Designing a nanobody against a Dothideomycetes Sm domain-containing protein

How does a binder cover greasy side chains without stranding the charges beside them? This site on an Sm domain-containing protein from Dothideomycetes poses that problem across a helix and neighboring strands.

The target: MSNERAVGYLTQLIGKTLRITVTDNRMFEGQMKCTDRDRNVILALTHEYRPPSEEAIKKAIAESGSSSVTLPHSSRFMGLVVVPGEHITKIELEDRSLNQPPVL

The starting nanobody: EVQLVESGGGVVQPGGSLRLSCAASGFTFSSSAMYWYRQAAGIERELIASINTNGYTFYVDSVKGRFTISRDNSENTMYLQMNSLRAEDTGLYYCARLGGSGKRFITLDFEQNLYWGQGTLVTVSS

Predicted complex (target, then binder):
């Protein structure tokens, strides 16, 4: 997809809540603020979610005595975040068609 | 059932004007971002203009200053005013909307998430 096509598509998502997954598997959830011709996305009011580290998984397995465990993603509030377009692997859009209340 | 019906295409001279309409039904129009694409013979569809739910607009450089996208949420209709038409504007013009999935979050696959109309033909010839 050309950069102009991507910018034109993404620009119309301004004000919507996006979840953006990047190449290192972090996810950023925030309000779409703007995009540029390099397909960078700026999110406001953004939370970063990280998958658990391999060390944390190994430790939980050892402590549980099980061959597998389920661990939550860690999260932190980031505020304003610039997500480089070259690192984006997935973008999700909050779909308000389900009559869900606004996300705080 | 989602329906998008384009109209207003035709044959015009270079420098002329046309106004395209996209009549929408089967979804909440006021909650959808809307897009105009065009397709010239032998090439893929290209985005030319878009408008979000708040009325914010985007134009590709080739049409900026000549085309104006607008929407009338009370009539469930999007418009494209095309002025100063050129031969390279010839093509099939499609309106499109970002489709709902029924899930709380939709994974975006760009044009794969768009629901398309049938298109209206614009021919600019001297």
């Amino acid at each position: 997809m050309s950069n102009e096509r991507a910018v034109g598509y993404l620009t119309q998502l301004i004000g919507k809540t996006l979840r953006i997954t990047v190449t290192d598997n972090r996810m950023f959830e925030g309000q779409m603020k703007c995009t540029d011709r390099d397909r960078n996305v700026i999110l406001a009011l953004t939370h970063e979610y990280r998958p658990p580290s391999e060390e944390a998984i190994k430790k939980a397995i050892a402590e549980s005595g099980s061959s597998s465990v389920t661990l939550p993603h860690s999260s932190r509030f980031m505020g304003l975040v610039v997500v480089p377009g070259e690192h984006i692997t997935k973008i999700e859009l909050e779909d308000r068609s389900l009559n869900q209340p606004p996300v705080l | 059932e989602v329906q998008l019906v384009e109209s207003g295409g035709g044959v015009v001279q270079p420098g002329g004007s046309l106004r395209l309409s996209c009549a929408a039904s089967g979804f909440t129009f006021s909650s959808s971002a809307m897009y105009w694409y065009r397709q010239a013979a032998g090439i893929e569809r290209e985005l030319i203009a878009s408008i979000n739910t708040n009325g914010y607009t985007f134009y590709v450089d080739s049409v900026k200053g000549r085309f104006t996208i607008s929407r009338d949420n009370s009539e469930n209709t999007m418009y494209l005013q095309m002025n100063s038409l050129r031969a390279e504007d010839t093509g099939l013009y499609y309106c499109a909307r970002l489709g709902g999935s029924g899930k709380r979050f939709i994974t975006l696959d760009f044009e794969q998430n768009l629901y398309w109309g049938q298109g209206t033909l614009v021919t600019v010839s001297s």

Numbering runs sequentially along each chain, not by an antibody scheme. All structures and effects here come from computation, and none from experiment. Each trial alters the working design, the best so far.

Trial 1 makes L98->Y + G102->W in CDR3, the third binding loop. Binder L98 rests against target Y9 and L93, while G102 grazes target D95 and L98. Predicted binding decreases, and the pair is dropped. No reliable bound structure emerges, so crowding by the larger rings is only a guess.

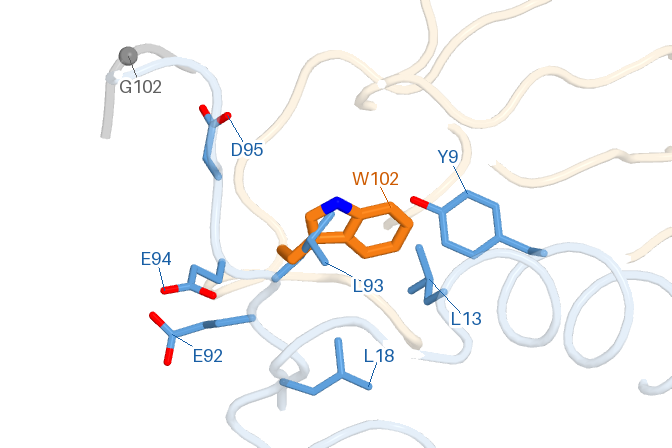
G102->W is overlaid on the earlier pose near target L93, E94 and D95, with the old residue gray, the new orange and the target blue. The close-ups each come from a single predicted structure, whose polar contacts are dashed; the description keeps to bonds found in a majority of the models.

Trial 2 makes R104->K + F110->E. Binder R104 forms a salt bridge with target E94 and a backbone hydrogen bond with D95; binder F110 lies against target M1, Y9 and L10. The pair is a predicted setback and is discarded. Its placement is uncertain, but putting a charge among nonpolar side chains may be costly.

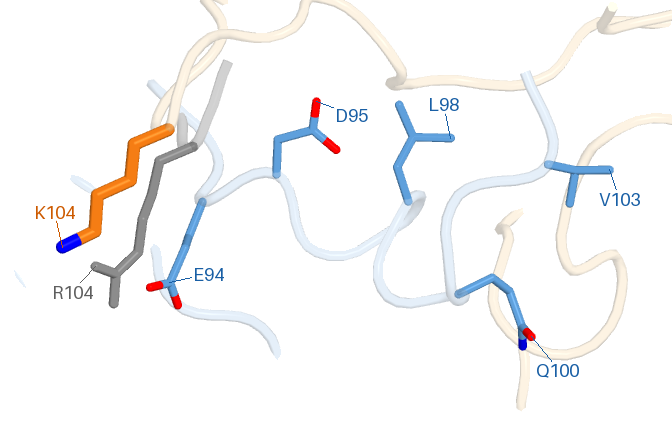
R104->K is shown with target E94 and D95.

Trial 3 makes N113->Y in CDR3, where the asparagine just brushes target Y9. This is computed to be unfavorable for binding and is not kept. Without a dependable pose, the cause is unclear.

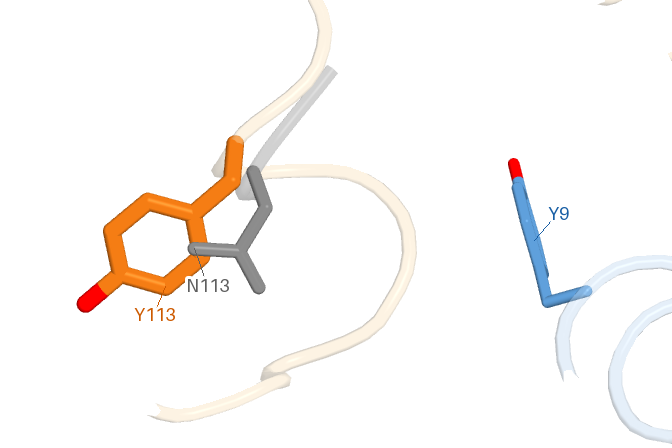
N113->Y is shown with target Y9.

Trial 4 makes S31->D + F105->W. S31 in CDR1 grazes target K16, and F105 in CDR3 covers target strand residues T17, R19, E92, L93 and E94. Predicted binding increases, and both mutations enter the working design. Binder D31 gains a backbone hydrogen bond to target K16 and touches S97, while the tryptophan adds target E29 to the old contacts. A broader ring may cover these long side chains better, though either mutation could be responsible.

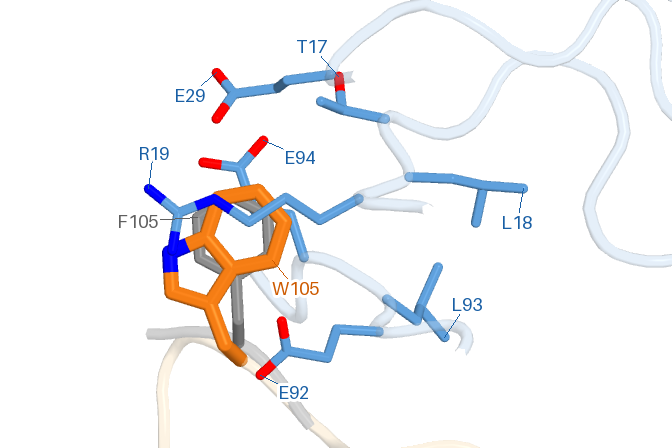
F105->W is shown with target T17, R19, E29 and E92 to E94.

Trial 5 makes R104->M, replacing the arginine paired with target E94. The model suggests a setback, so arginine stays. Methionine preserves the packing on target E94 and the backbone bond to D95 but loses the salt bridge, suggesting that the charge matters.

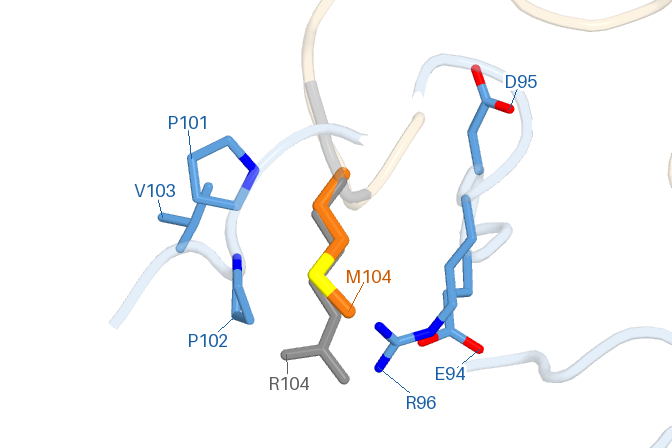
R104->M is shown with target E94 and D95.

Trial 6 makes Y35->V + I51->W. Y35 in CDR1 hydrogen-bonds to the backbone of target Y9 and presses against Y9 and Q12; I51 in CDR2 hardly reaches Q12. The pair is predicted to be strongly unfavorable and is dropped. The complex cannot be placed confidently. Valine lacks tyrosine's reach and hydroxyl, but the bulky tryptophan could also be to blame.

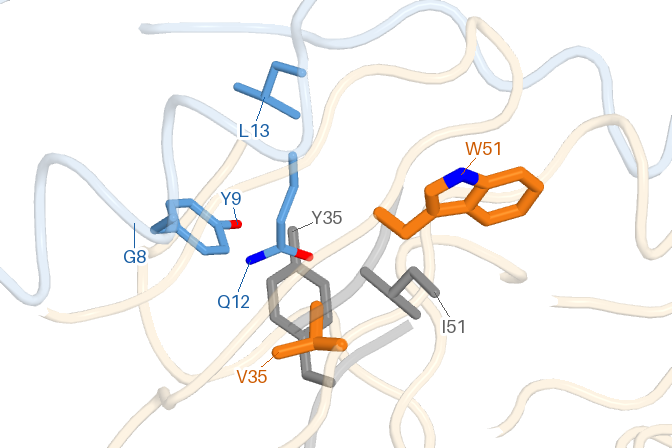
Y35->V + I51->W is shown with target Y9 and Q12.

Trial 7 makes F58->G + Y59->Q + S101->P. F58 in CDR2 lies on target helix residues E4 and G8, while binder Y59 and S101 skim target E4 and L98, respectively. Predicted binding falls sharply, and none is kept. No trustworthy pose results; lost aromatic packing and altered backbone flexibility are both plausible causes.

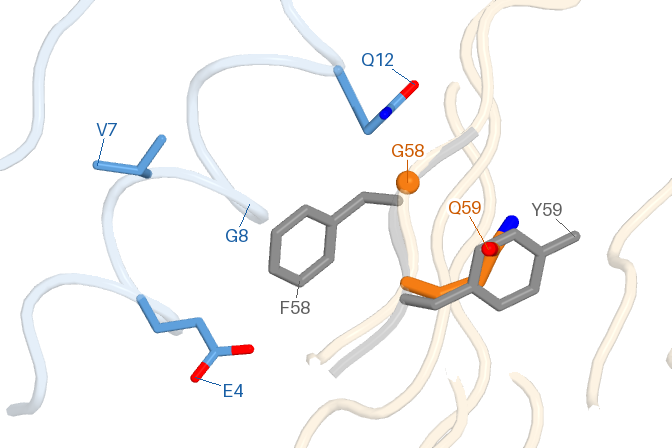
F58->G + Y59->Q is shown with target E4, V7 and G8.

Trial 8 makes W105->Y + T107->S. Binder W105 spans the target strands around R19 and E92, and binder T107 touches target K90. This is expected to be a setback, so the working design stands. The new contacts are uncertain, but both smaller side chains may cover less surface.

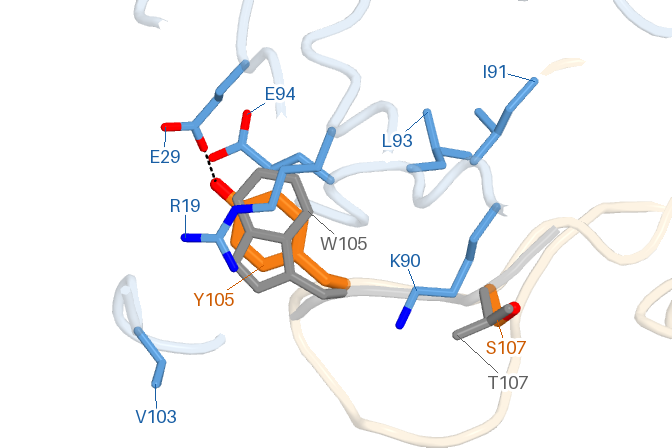
W105->Y + T107->S is shown with target R19, E29, K90 and E94.

Trial 9 makes E111->G, removing a CDR3 side chain that touches target M1 and pairs with R5. It is predicted to be neutral for binding and is not adopted. Glycine only grazes target Y9, and binder F110 loses its backbone bond to that residue. Target R5 also trades framework partner E44 for E46, which may help offset the losses.

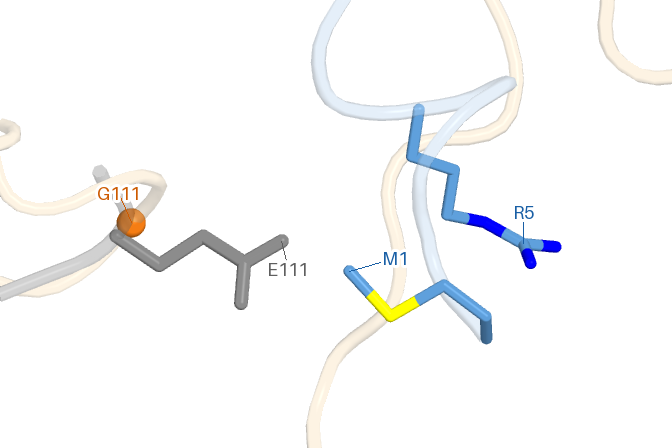
E111->G is shown with target M1 and R5.

Trial 10 makes L98->I, where the binder's leucine meets target Y9 and L93. Predicted binding rises, and the mutation is carried forward. Isoleucine also reaches target L13, although binder E44 and E111 lose their salt bridges to R5. Branching closer to the backbone seems to suit this nonpolar patch between helix and strand.

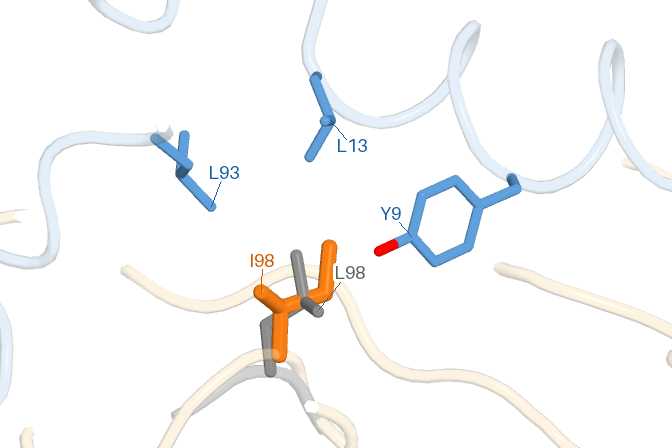
L98->I is shown with target Y9, L13 and L93.

Trial 11 makes N54->L + I106->T. N54 in CDR2 has no lasting target contact, and binder I106 bonds backbone to backbone with target L93. The prediction is a large setback, and both are dropped. The pose is unresolved, and the old contacts do not explain the loss.

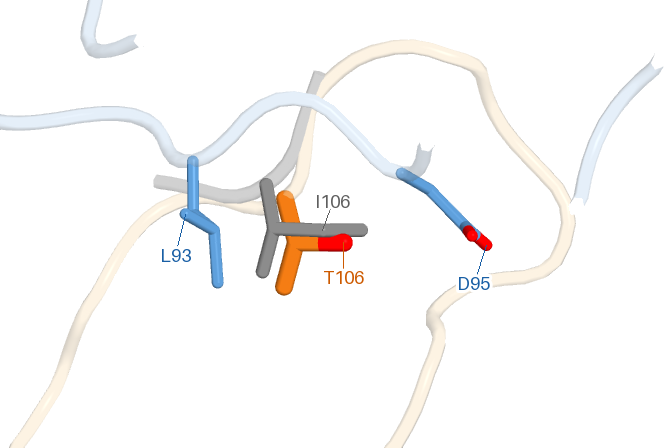
I106->T is shown with target L93 and D95.

Trial 12 makes R104->E, reversing the charge that faces target E94. This is modelled as unfavorable and is rejected. The backbone bond to target D95 survives, but the salt bridge disappears, as does one between binder R97 and target D95. This acidic stretch probably repels glutamate.

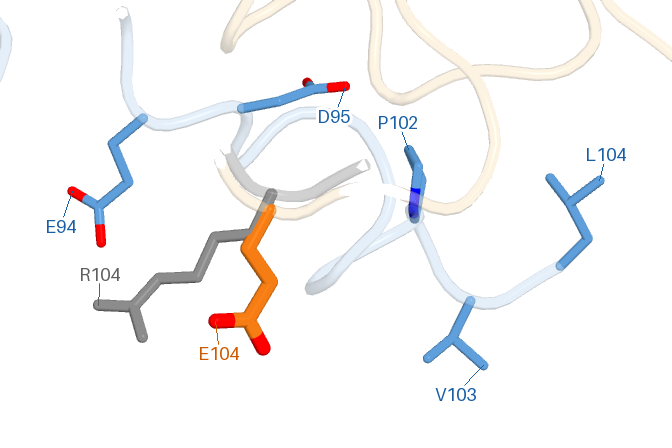
R104->E is shown with target E94 and D95.

Trial 13 makes T57->I + G100->L, at CDR2 and CDR3 positions that skim target Q12 and L98, respectively. Computed binding increases, and both join the working design. Neither new residue makes much contact. Elsewhere, binder Y56 meets target I14, binder I106 and E111 regain target D95 and R5, and binder T28 releases target S97. The benefit may therefore be indirect.

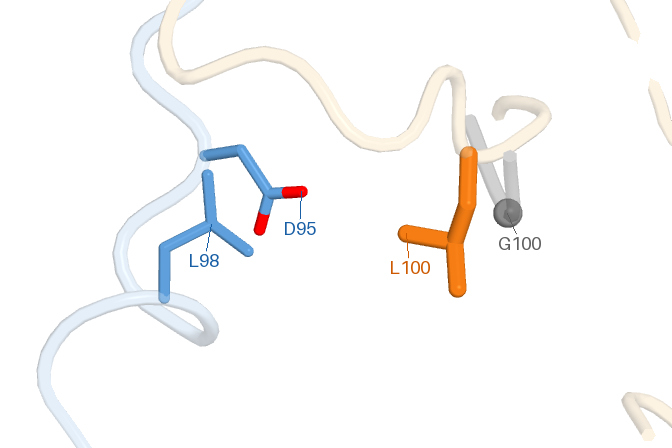
G100->L is shown with target D95 and L98.

Trial 14 makes T28->Y + F110->T + E111->W. Binder T28 now has no steady partner, F110 covers target A6, Y9 and L10, and E111 pairs with target R5. The set is a predicted setback and is discarded. Binder Y28 reaches the target's tail, and W111 takes over the patch that T110 vacates. That exchange may not repay the loss of the phenylalanine and the salt bridge.

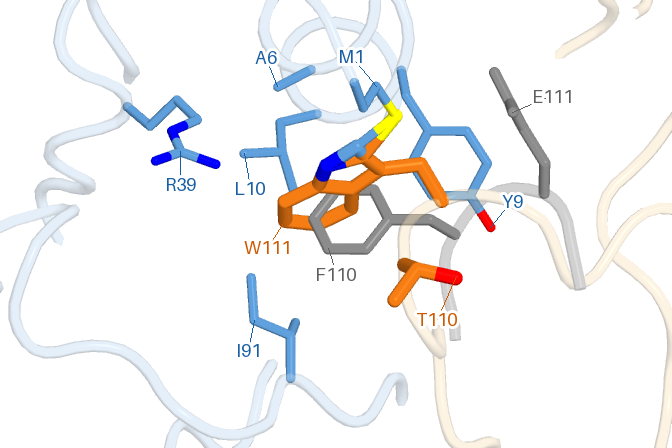
F110->T + E111->W is shown with target M1, A6, Y9 and L10, the old binder overlaid on the new pose.

Trial 15 makes I106->T + E111->G + L114->M. Binder I106 bonds to the backbone of target L93 and touches D95, E111 pairs with target R5, and L114 rests on target Y9. The set is predicted to be favorable and is kept. Threonine retains the backbone bond and methionine the Y9 contact. Glycine gives up target R5, which gains a salt bridge to framework E46 and a backbone bond from L47. That rearrangement may help, though no mutation can be credited alone. I106->T also appeared in trial 11, so that loss may reflect N54->L or the combination.

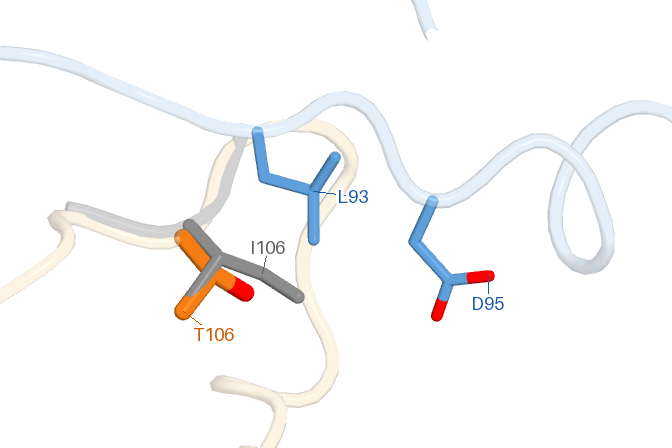
I106->T is shown beside target L93 and D95.

Trial 16 makes I51->Q + Y56->L + T106->Y. Binder I51 grazes target Q12, Y56 leans on target I14, and T106 bonds to the backbone of target L93. Predicted binding decreases, and the set is dropped. Those contacts persist, and leucine adds target T11. However, binder A33 loses target Q12, and binder R104 loses a salt bridge to target E29 and its packing on E94, so the cost may lie away from the mutations.

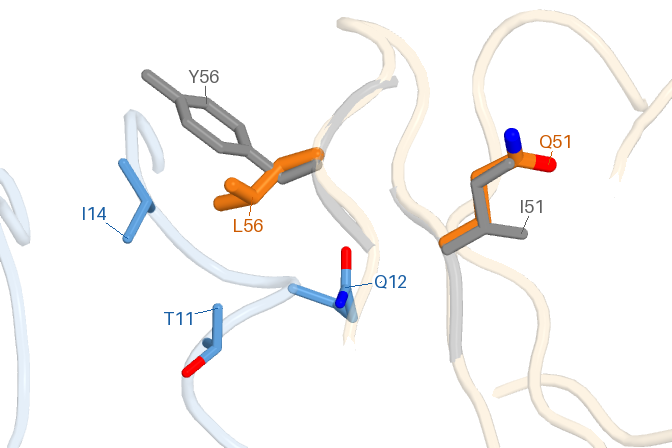
I51->Q + Y56->L is shown with target T11, Q12 and I14.

The best design comes from trial 15 and is predicted to bind far better than the start. It carries S31->D + T57->I + L98->I + G100->L + F105->W + I106->T + E111->G + L114->M.

Its sequence: EVQLVESGGGVVQPGGSLRLSCAASGFTFSDSAMYWYRQAAGIERELIASINTNGYIFYVDSVKGRFTISRDNSENTMYLQMNSLRAEDTGLYYCARIGLSGKRWTTLDFGQNMYWGQGTLVTVSS

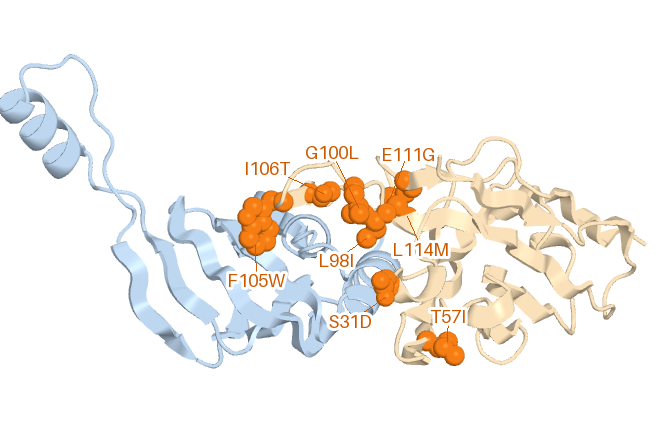
The final complex shows the target in pale blue and the binder in pale orange, with changed side chains as orange spheres.

The predictions favor a binder that surrounds target Y9 with nonpolar side chains, using I98, L108, F110 and M114. Along the helix, binder Y35, S50 and N52 supply hydrogen bonds, F58 adds aromatic packing, and an acid such as E46 meets target R5. Along the strands, the favored design has a broad aromatic at 105, arginine at 104 facing target E29 and E94, and backbone bonds from binder 104, 106 and 108 to target D95, L93 and I91. Single mutations argue against removing or reversing the charge at binder 104 and against tyrosine at 113. Combined mutations argue, less directly, against giving up the rings at binder 35, 58 and 110 or shrinking the one at 105.